# Substitutions in an antibody Fv modelled against an ArnR1-like domain

The target is an ArnR1-like winged helix-turn-helix domain-containing protein from Nitrosotenuis.

Target sequence: MKTLSHIVKTLVDKGPECKTCLARDTNLNYARLAKHIVWLEKKGLVESKIESSKINIVLTKDGKEFASIISDIS

Starting Fv, with heavy (HC) and light (LC) chains each numbered sequentially: VH: QVQLLQSGAELVRPGASVTLSCKASGYIFIIYEIHWVKQTPVRGLDWIGAFFPFTGWKASNQKVKGRAILTADKSSSTAYMELRSLTSEDSAVYYCTREDDLIELYVWGTGTTVTVSS VL: DVLMTQTPLSLPVSLGGQASISCRSSQSLLYSAGNDFLEWYLQKPGQSPKLLIYKASNRASGVPDRFSGSGSGTDFTLKISRVETEDLGVYYCFQSLHDPETFGGGTKLEIK

Predicted complex (target, then binder):
């Protein structure tokens, strides 16, 4: 849960951003981050949106609610 | 401490259904996936499926698709697996597990023995 | 389904000796460099399984360093040095990359 919590809280704080930026902002290995993003997408907590030739990771409505619950963890 | 306490042994007849429970404690139930695993002496361990209480997302092994119904009660922090149309091949020990950080079988429950006999 | 083949099925070993267990998968478990989705579990007699190793080589919390995992892709090994009586039980490999997730057939570690 610590890694998923860190990713989701970073998306709350920074807003939508690409996987490379998110890896930097979470201090995660890109490959480890990518696997967690696949999990989050599969569960409906994040989605990919194309903006200005970039693919940004964005919290869904469920993802924002998830983030509010875990904000008191850690 | 994270704990998954499973219901007691079940003795059931072929063709019947059984519902197994998995009561979680020591963590926020709805934000973690629960998985189910079957164990027999002959086949060893077999993954059955998963349920995510937060969104209701679920997946199941094709071998049990349609017979295994995965649910949860958020208010009691309890996951359930209903097995329908039981045969002797369903006699097994069934475990629930909680994932953490992409380790699907991180915490294991206490197990429930199901015996299907005439 | 990804077939997970463990060898040997039964492994007698002397106390203080070394054990080596093989797990081979029918498909690559490598997601990315350094990220094989292969785990090892130990089920001691009368207990639920417990995680030993994740991502092929990382020891779970509380697992002694005499347990080591290695390998990548389709071939993986669990090594146990200085075997103790508490190490007895059945060892399972497990892959979580391909749907459905699948286990190996198990290896029973016994003291001879």
């Amino acid at each position: 849960m610590k890694t998923l919590s860190h990713i989701v809280k970073t998306l709350v704080d920074k807003g939508p951003e690409c996987k490379t930026c998110l890896a930097r902002d979470t201090n995660l290995n890109y490959a480890r981050l990518a696997k967690h993003i696949v999990w989050l997408e599969k569960k409906g907590l994040v989605e990919s949106k194309i903006e200005s030739s970039k693919i940004n990771i964005v919290l869904t409505k469920d993802g924002k609610e998830f983030a509010s619950i875990i904000s008191d963890i850690s | 401490q994270v704990q998954l306490l499973q219901s007691g042994a079940e003795l059931v007849r072929p063709g019947a259904s059984v519902t197994l429970s998995c009561k979680a404690s020591g963590y926020i139930f709805i934000i973690y996936e629960i998985h189910w695993v079957k164990q027999t002496p002959v086949r060893g361990l077999d993954w059955i499926g998963a349920f995510f209480p937060f969104t209701g997302w679920k997946a199941s092994n094709q071998k049990v698709k349609g017979r295994a119904i995965l649910t949860a009660d958020k208010s009691s922090s309890t996951a359930y697996m209903e097995l329908r149309s039981l045969t002797s091949e369903d006699s097994a020990v069934y475990y629930c597990t909680r994932e953490d950080d992409l380790i699907e079988l991180y915490v294991w429950g206490t197990g429930t023995t199901v015996t299907v006999s005439s | 389904d990804v077939l997970m083949t463990q060898t040997p099925l039964s492994l007698p070993v002397s106390l203080g000796g070394q054990a080596s267990i093989s797990c081979r998968s029918s498909q690559s478990l490598l997601y990315s460099a350094g990220n094989d989705f292969l785990e090892w579990y130990l089920q001691k007699p009368g207990q639920s399984p417990k995680l030993l190793i994740y991502k092929a080589s990382n020891r779970a919390s509380g697992v002694p360093d005499r347990f080591s995992g290695s390998g990548s892709g389709t071939d993986f090994t669990l090594k146990i040095s200085r075997v103790e009586t508490e190490d007895l039980g059945v060892y399972y490999c497990f892959q979580s990359l391909h749907d459905p997730e699948t286990f190996g057939g198990g290896t029973k570690l016994e003291i001879k």

All structures and effects on binding described here are computed predictions, not measurements.

## HC F54M/L102I

HC F54M/L102I appears, in the model, to compromise binding relative to the reference, initially the starting design. In CDR-H2, Phe54 lies against target Leu45, Asp62, Glu65, Phe66 and Ile69, while Leu102 in CDR-H3 meets target Lys35, His36 and Trp39. Both replacements remain hydrophobic but change shape. The mutant has no reliable pose, and neither substitution can be singled out.

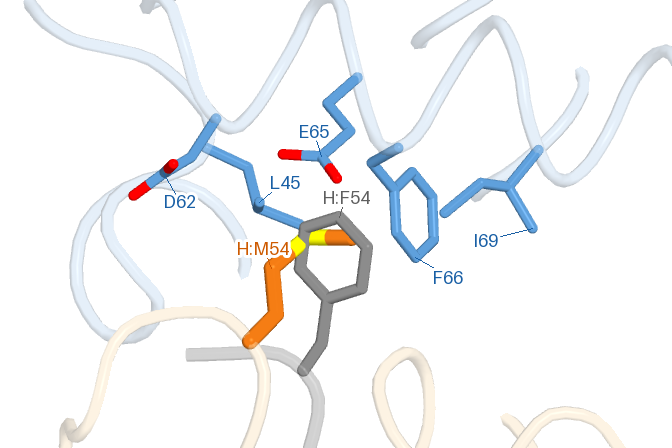
HC F54M beside target Leu45, Asp62, Glu65, Phe66 and Ile69, with the old side chain gray, the new one orange and target residues blue. In every panel, a dashed line is a polar contact in that particular model; the description keeps to bonds found in a majority of the models.

## HC T55W/LC D99Q

With HC T55W/LC D99Q in the binder, predicted affinity falls sharply. Thr55 in CDR-H2 rests against target Asp62, and Asp99 in CDR-L3 forms a salt bridge with target Lys42. The mutant cannot be placed with confidence, but added bulk, lost charge or both could be responsible.

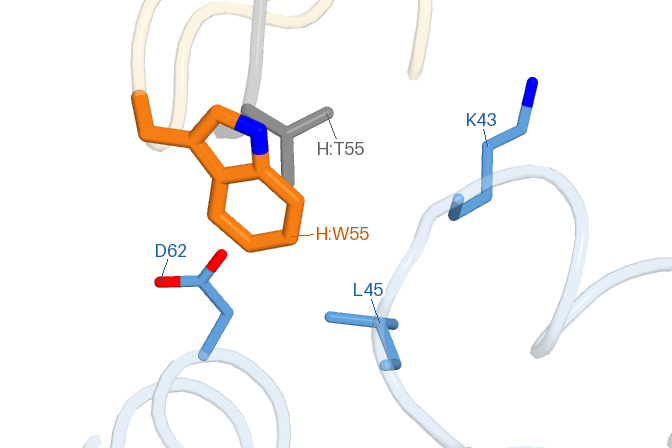
HC T55W near target Lys43, Leu45 and Asp62.

## HC I30P/LC Y31G

The HC I30P/LC Y31G mutant performs worse than the reference in the prediction. Ile30 in CDR-H1 only grazes target Ile69, whereas Tyr31 in CDR-L1 leans on target Lys35. Glycine removes that ring and proline restricts the backbone. Either could matter, and the uncertain pose does not distinguish them.

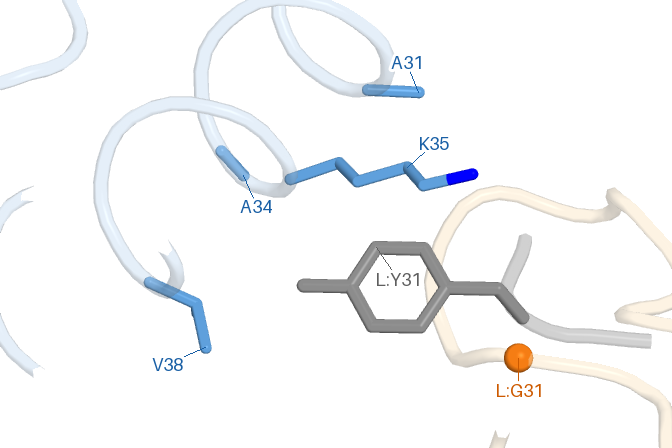
LC Y31G near target Ala31, Ala34, Lys35 and Val38.

## HC F54L/LC F37Y

HC F54L/LC F37Y is predicted to be detrimental to binding. Leucine offers less surface than Phe54 to the patch around target Phe66, and tyrosine adds a hydroxyl to the CDR-L1 ring that contacts target Lys35. No dependable pose emerges, and the two effects cannot be separated.

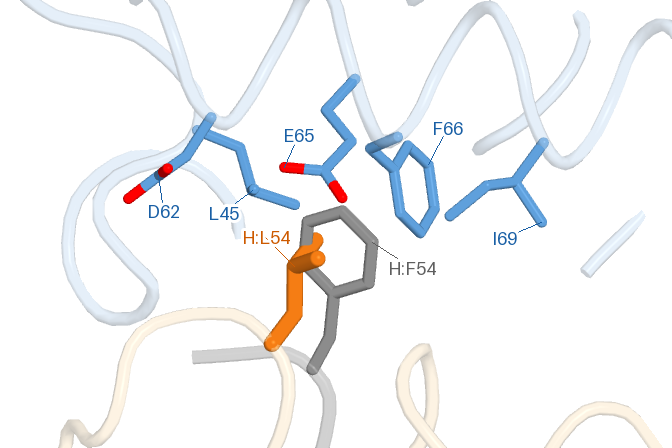
HC F54L beside target Leu45, Asp62, Glu65, Phe66 and Ile69.

## HC D101S

Modelling suggests that HC D101S weakens binding. Asp101 in CDR-H3 hydrogen-bonds to target Thr3 and the backbone of Met1. The mutant's placement is unresolved, but serine, shorter and uncharged, is probably a poorer partner for the target's N-terminal segment.

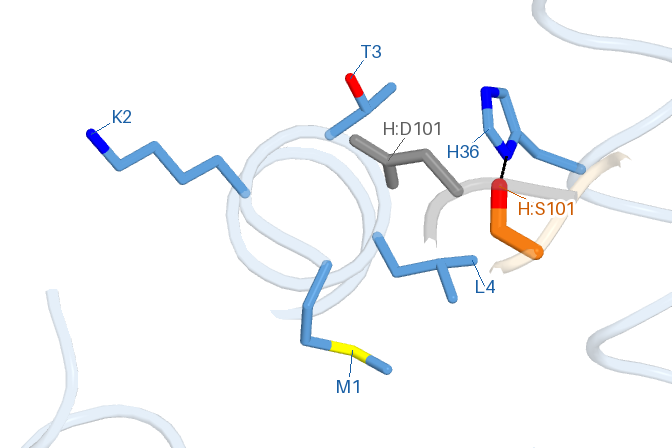
HC D101S near target Met1, Lys2, Thr3, Leu4 and His36.

## HC F52Y/D100Q

Introducing HC F52Y/D100Q greatly lowers predicted affinity. Phe52 in CDR-H2 sits among target Trp39, Lys43, Leu45 and Phe66, and Asp100 in CDR-H3 hydrogen-bonds to the target's Met1 backbone. A hydroxyl may be unwelcome in the largely nonpolar site, or glutamine may replace the carboxylate poorly; there is no reliable pose to decide the matter.

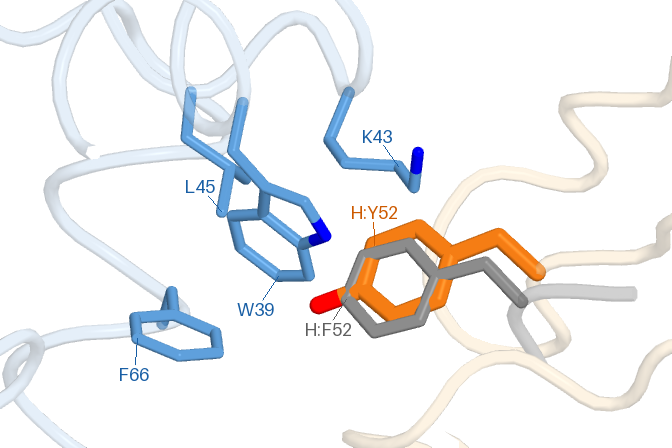
HC F52Y among target Trp39, Lys43, Leu45 and Phe66.

## HC I28W

Against the target, the HC I28W mutant is computed to perform far worse than the reference. Ile28 in CDR-H1 makes an aliphatic contact with target Ile73, near the C-terminus. An indole may be too large here, although the model cannot position the mutant well enough to show a clash.

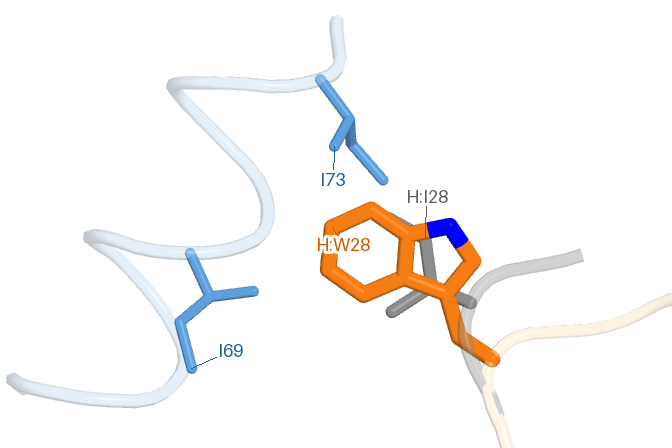
HC I28W near target Ile69 and Ile73.

## HC F54R

HC F54R is expected to be highly detrimental to binding, and yields no trustworthy pose. Although target Asp62 and Glu65 might seem to invite a cation, Phe54 also covers target Leu45, Phe66 and Ile69. Together with the methionine and leucine mutants, this isolated substitution suggests that the patch prefers a flat, nonpolar ring.

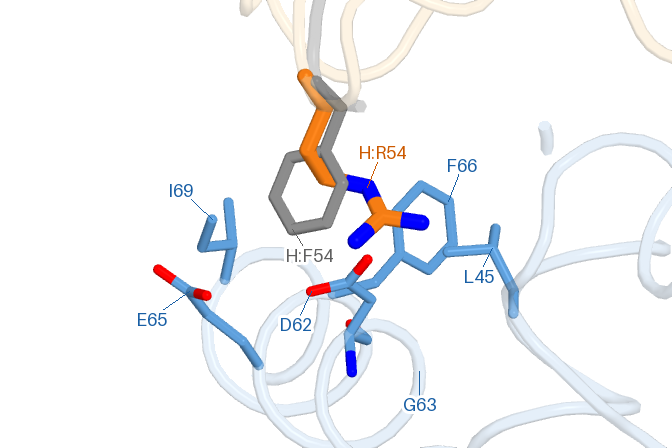
HC F54R, laid onto the reference pose, beside target Leu45, Asp62, Gly63, Glu65, Phe66 and Ile69.

## HC I28N

According to the calculation, HC I28N impairs binding. Its new contacts are uncertain, but a polar amide is an unlikely substitute for isoleucine against target Ile73. Since tryptophan also fares badly, the position seems to call for moderate size as well as hydrophobicity.

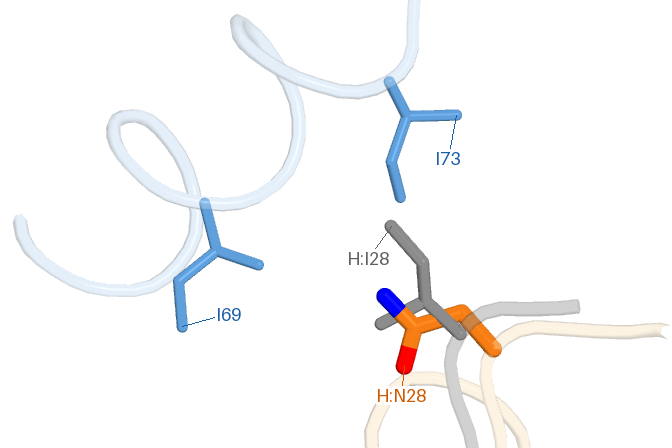
HC I28N near target Ile69 and Ile73.

## LC D99W

When LC D99W enters the binder, modelled affinity drops steeply and the pose becomes unreliable. Tryptophan cannot form the salt bridge that Asp99 makes with target Lys42. The earlier mutant containing LC D99Q also lacks this charge, so its loss is a plausible common cause, though bulk may contribute here.

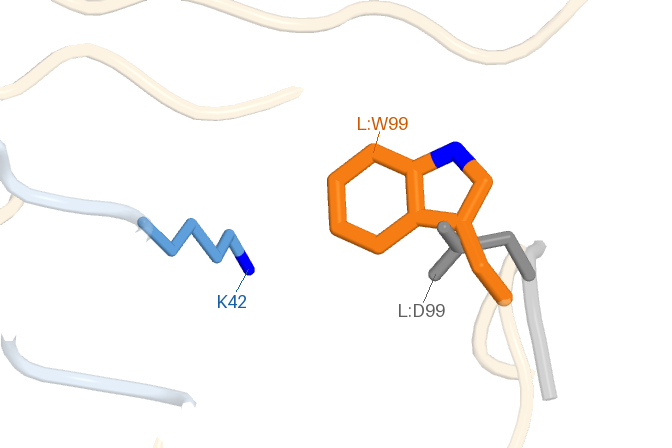
LC D99W near target Lys42.

## HC F52I/D100Q

The HC F52I/D100Q mutant is predicted to perform much worse than the reference, with no well-defined pose. It gives up both the ring beside target Trp39 and the carboxylate near target Met1. D100Q is shared with HC F52Y/D100Q, but position 52 changes in both, so the loss cannot be assigned to glutamine.

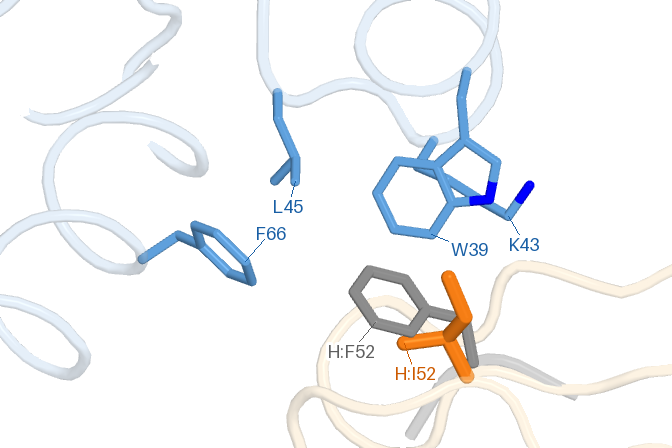
HC F52I, laid onto the reference pose, among target Trp39, Lys43, Leu45 and Phe66.

## LC Y31F

LC Y31F is predicted to be beneficial for binding. Tyr31 contacts target Lys35; Phe31 keeps that contact and also reaches target Ala34. Removing the hydroxyl probably lets the ring settle against this nonpolar part of the helix, whereas the earlier glycine offers no ring at all. This mutant becomes the reference.

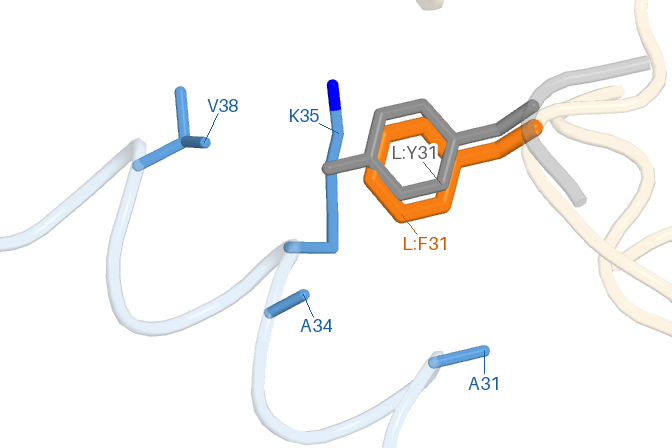
LC Y31F near target Ala31, Ala34, Lys35 and Val38.

## HC F52L

In the model, HC F52L appears to weaken binding. Leu52 still touches target Lys43 but loses Trp39, Leu45 and Phe66. The smaller side chain apparently cannot span the site as the phenyl ring does, and Phe52 is retained.

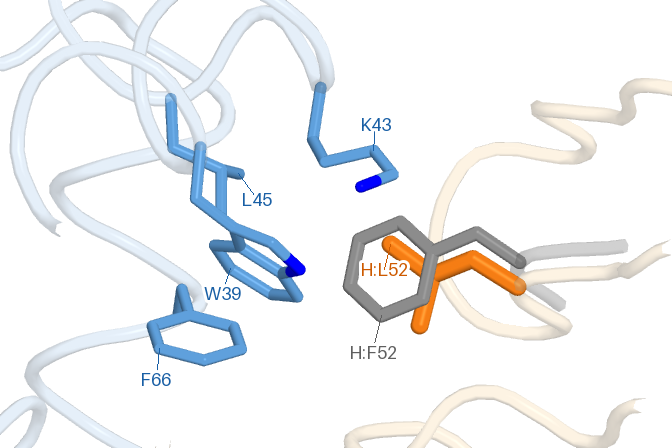
HC F52L among target Trp39, Lys43, Leu45 and Phe66.

## HC D100Y

With HC D100Y, predicted affinity falls. Tyr100 lies against target Met1, but the hydrogen bond from Asp100 to that residue's backbone disappears. Neighbouring HC Asp101 also leaves Met1, gaining a salt bridge with target Arg32 and a hydrogen bond to target His36. These gains seem not to repay the lost hold on the N-terminus, and Asp100 stays.

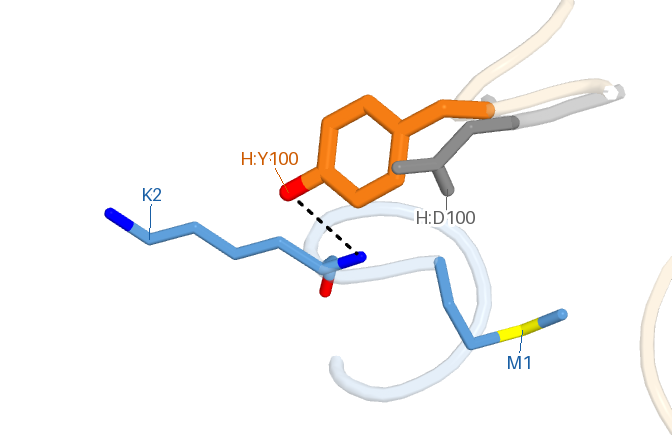
HC D100Y near target Met1 and Lys2.

## LC K55L

The LC K55L mutant performs far better than the reference in the prediction. Lys55 in CDR-L2 places a positive charge close to target Arg32, while the neutral Leu55 merely brushes it. The gain therefore probably reflects relief of repulsion more than new packing. The mutant, carrying LC Y31F/K55L, becomes the reference.

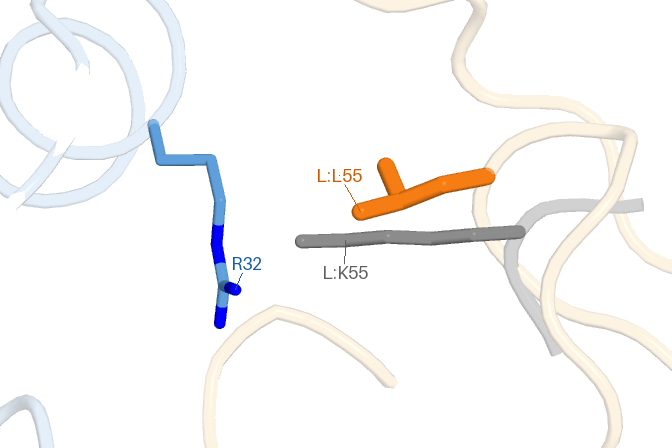
LC K55L near target Arg32.

## HC T55N/L102E

HC T55N/L102E is expected to benefit binding. Where Thr55 simply touches target Asp62, Asn55 hydrogen-bonds to it and to the backbone of target Lys43. Glu102 preserves the packing of Leu102 against target Lys35 and His36, and adds a salt bridge with Arg32, a hydrogen bond to His36 and a backbone hydrogen bond with Lys35. An acid plausibly suits this basic helix.

Elsewhere, HC Glu33 gains a hydrogen bond to target Trp39, LC Asn35 gains one to the target's Ala31 backbone, and HC Asp101 meets target His36. HC Ile28 loses contact with target Ile69, and LC Phe31 with target Lys35. Neither substitution is tested alone, so the credit belongs to the pair, and both are carried forward.

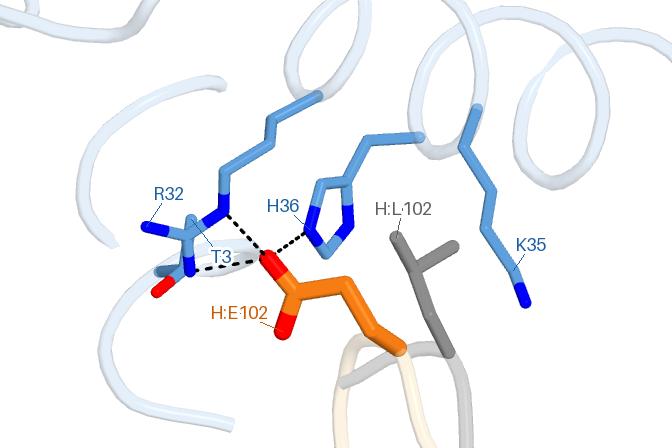
HC L102E near target Thr3, Arg32, Lys35 and His36.

## What the predictions favor

The best design combines HC T55N/L102E with LC Y31F/K55L. Its interface is modelled with confidence, and it is predicted to bind far better than the starting Fv.

Its sequence is: VH: QVQLLQSGAELVRPGASVTLSCKASGYIFIIYEIHWVKQTPVRGLDWIGAFFPFNGWKASNQKVKGRAILTADKSSSTAYMELRSLTSEDSAVYYCTREDDEIELYVWGTGTTVTVSS VL: DVLMTQTPLSLPVSLGGQASISCRSSQSLLFSAGNDFLEWYLQKPGQSPKLLIYLASNRASGVPDRFSGSGSGTDFTLKISRVETEDLGVYYCFQSLHDPETFGGGTKLEIK

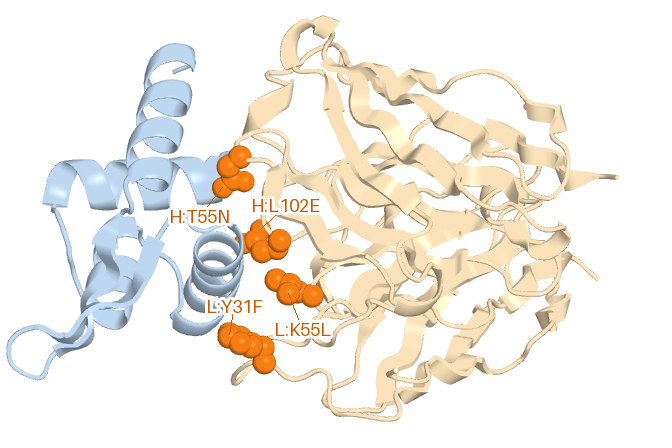
The whole final complex, with the target pale blue, the binder pale orange and side chains that differ from the start as orange spheres.

On the target's nonpolar surfaces, the predictions favor closely fitted hydrophobic side chains. These are phenylalanine at HC 52 and 54 around target Trp39, Leu45, Phe66 and Ile69, isoleucine at HC 28 against target Ile73, and phenylalanine at LC 31 against target Ala34 and Val38.

At the polar sites they favor acids: HC Asp100 and Asp101 at the target's N-terminus, LC Asp99 opposite target Lys42, and the unvaried HC Glu33 opposite target Lys43. HC Glu102 facing target Arg32 and HC Asn55 bridging target Lys43 and Asp62 are supported as a pair. LC 55 does better with a neutral side chain such as leucine.

The predictions argue against positive charge near target Arg32 or at HC 54, against replacing the CDR-H2 phenyl rings with aliphatic side chains, against a bulky or polar residue at HC 28, and against removing the carboxylates that hold target Lys42 and the N-terminus.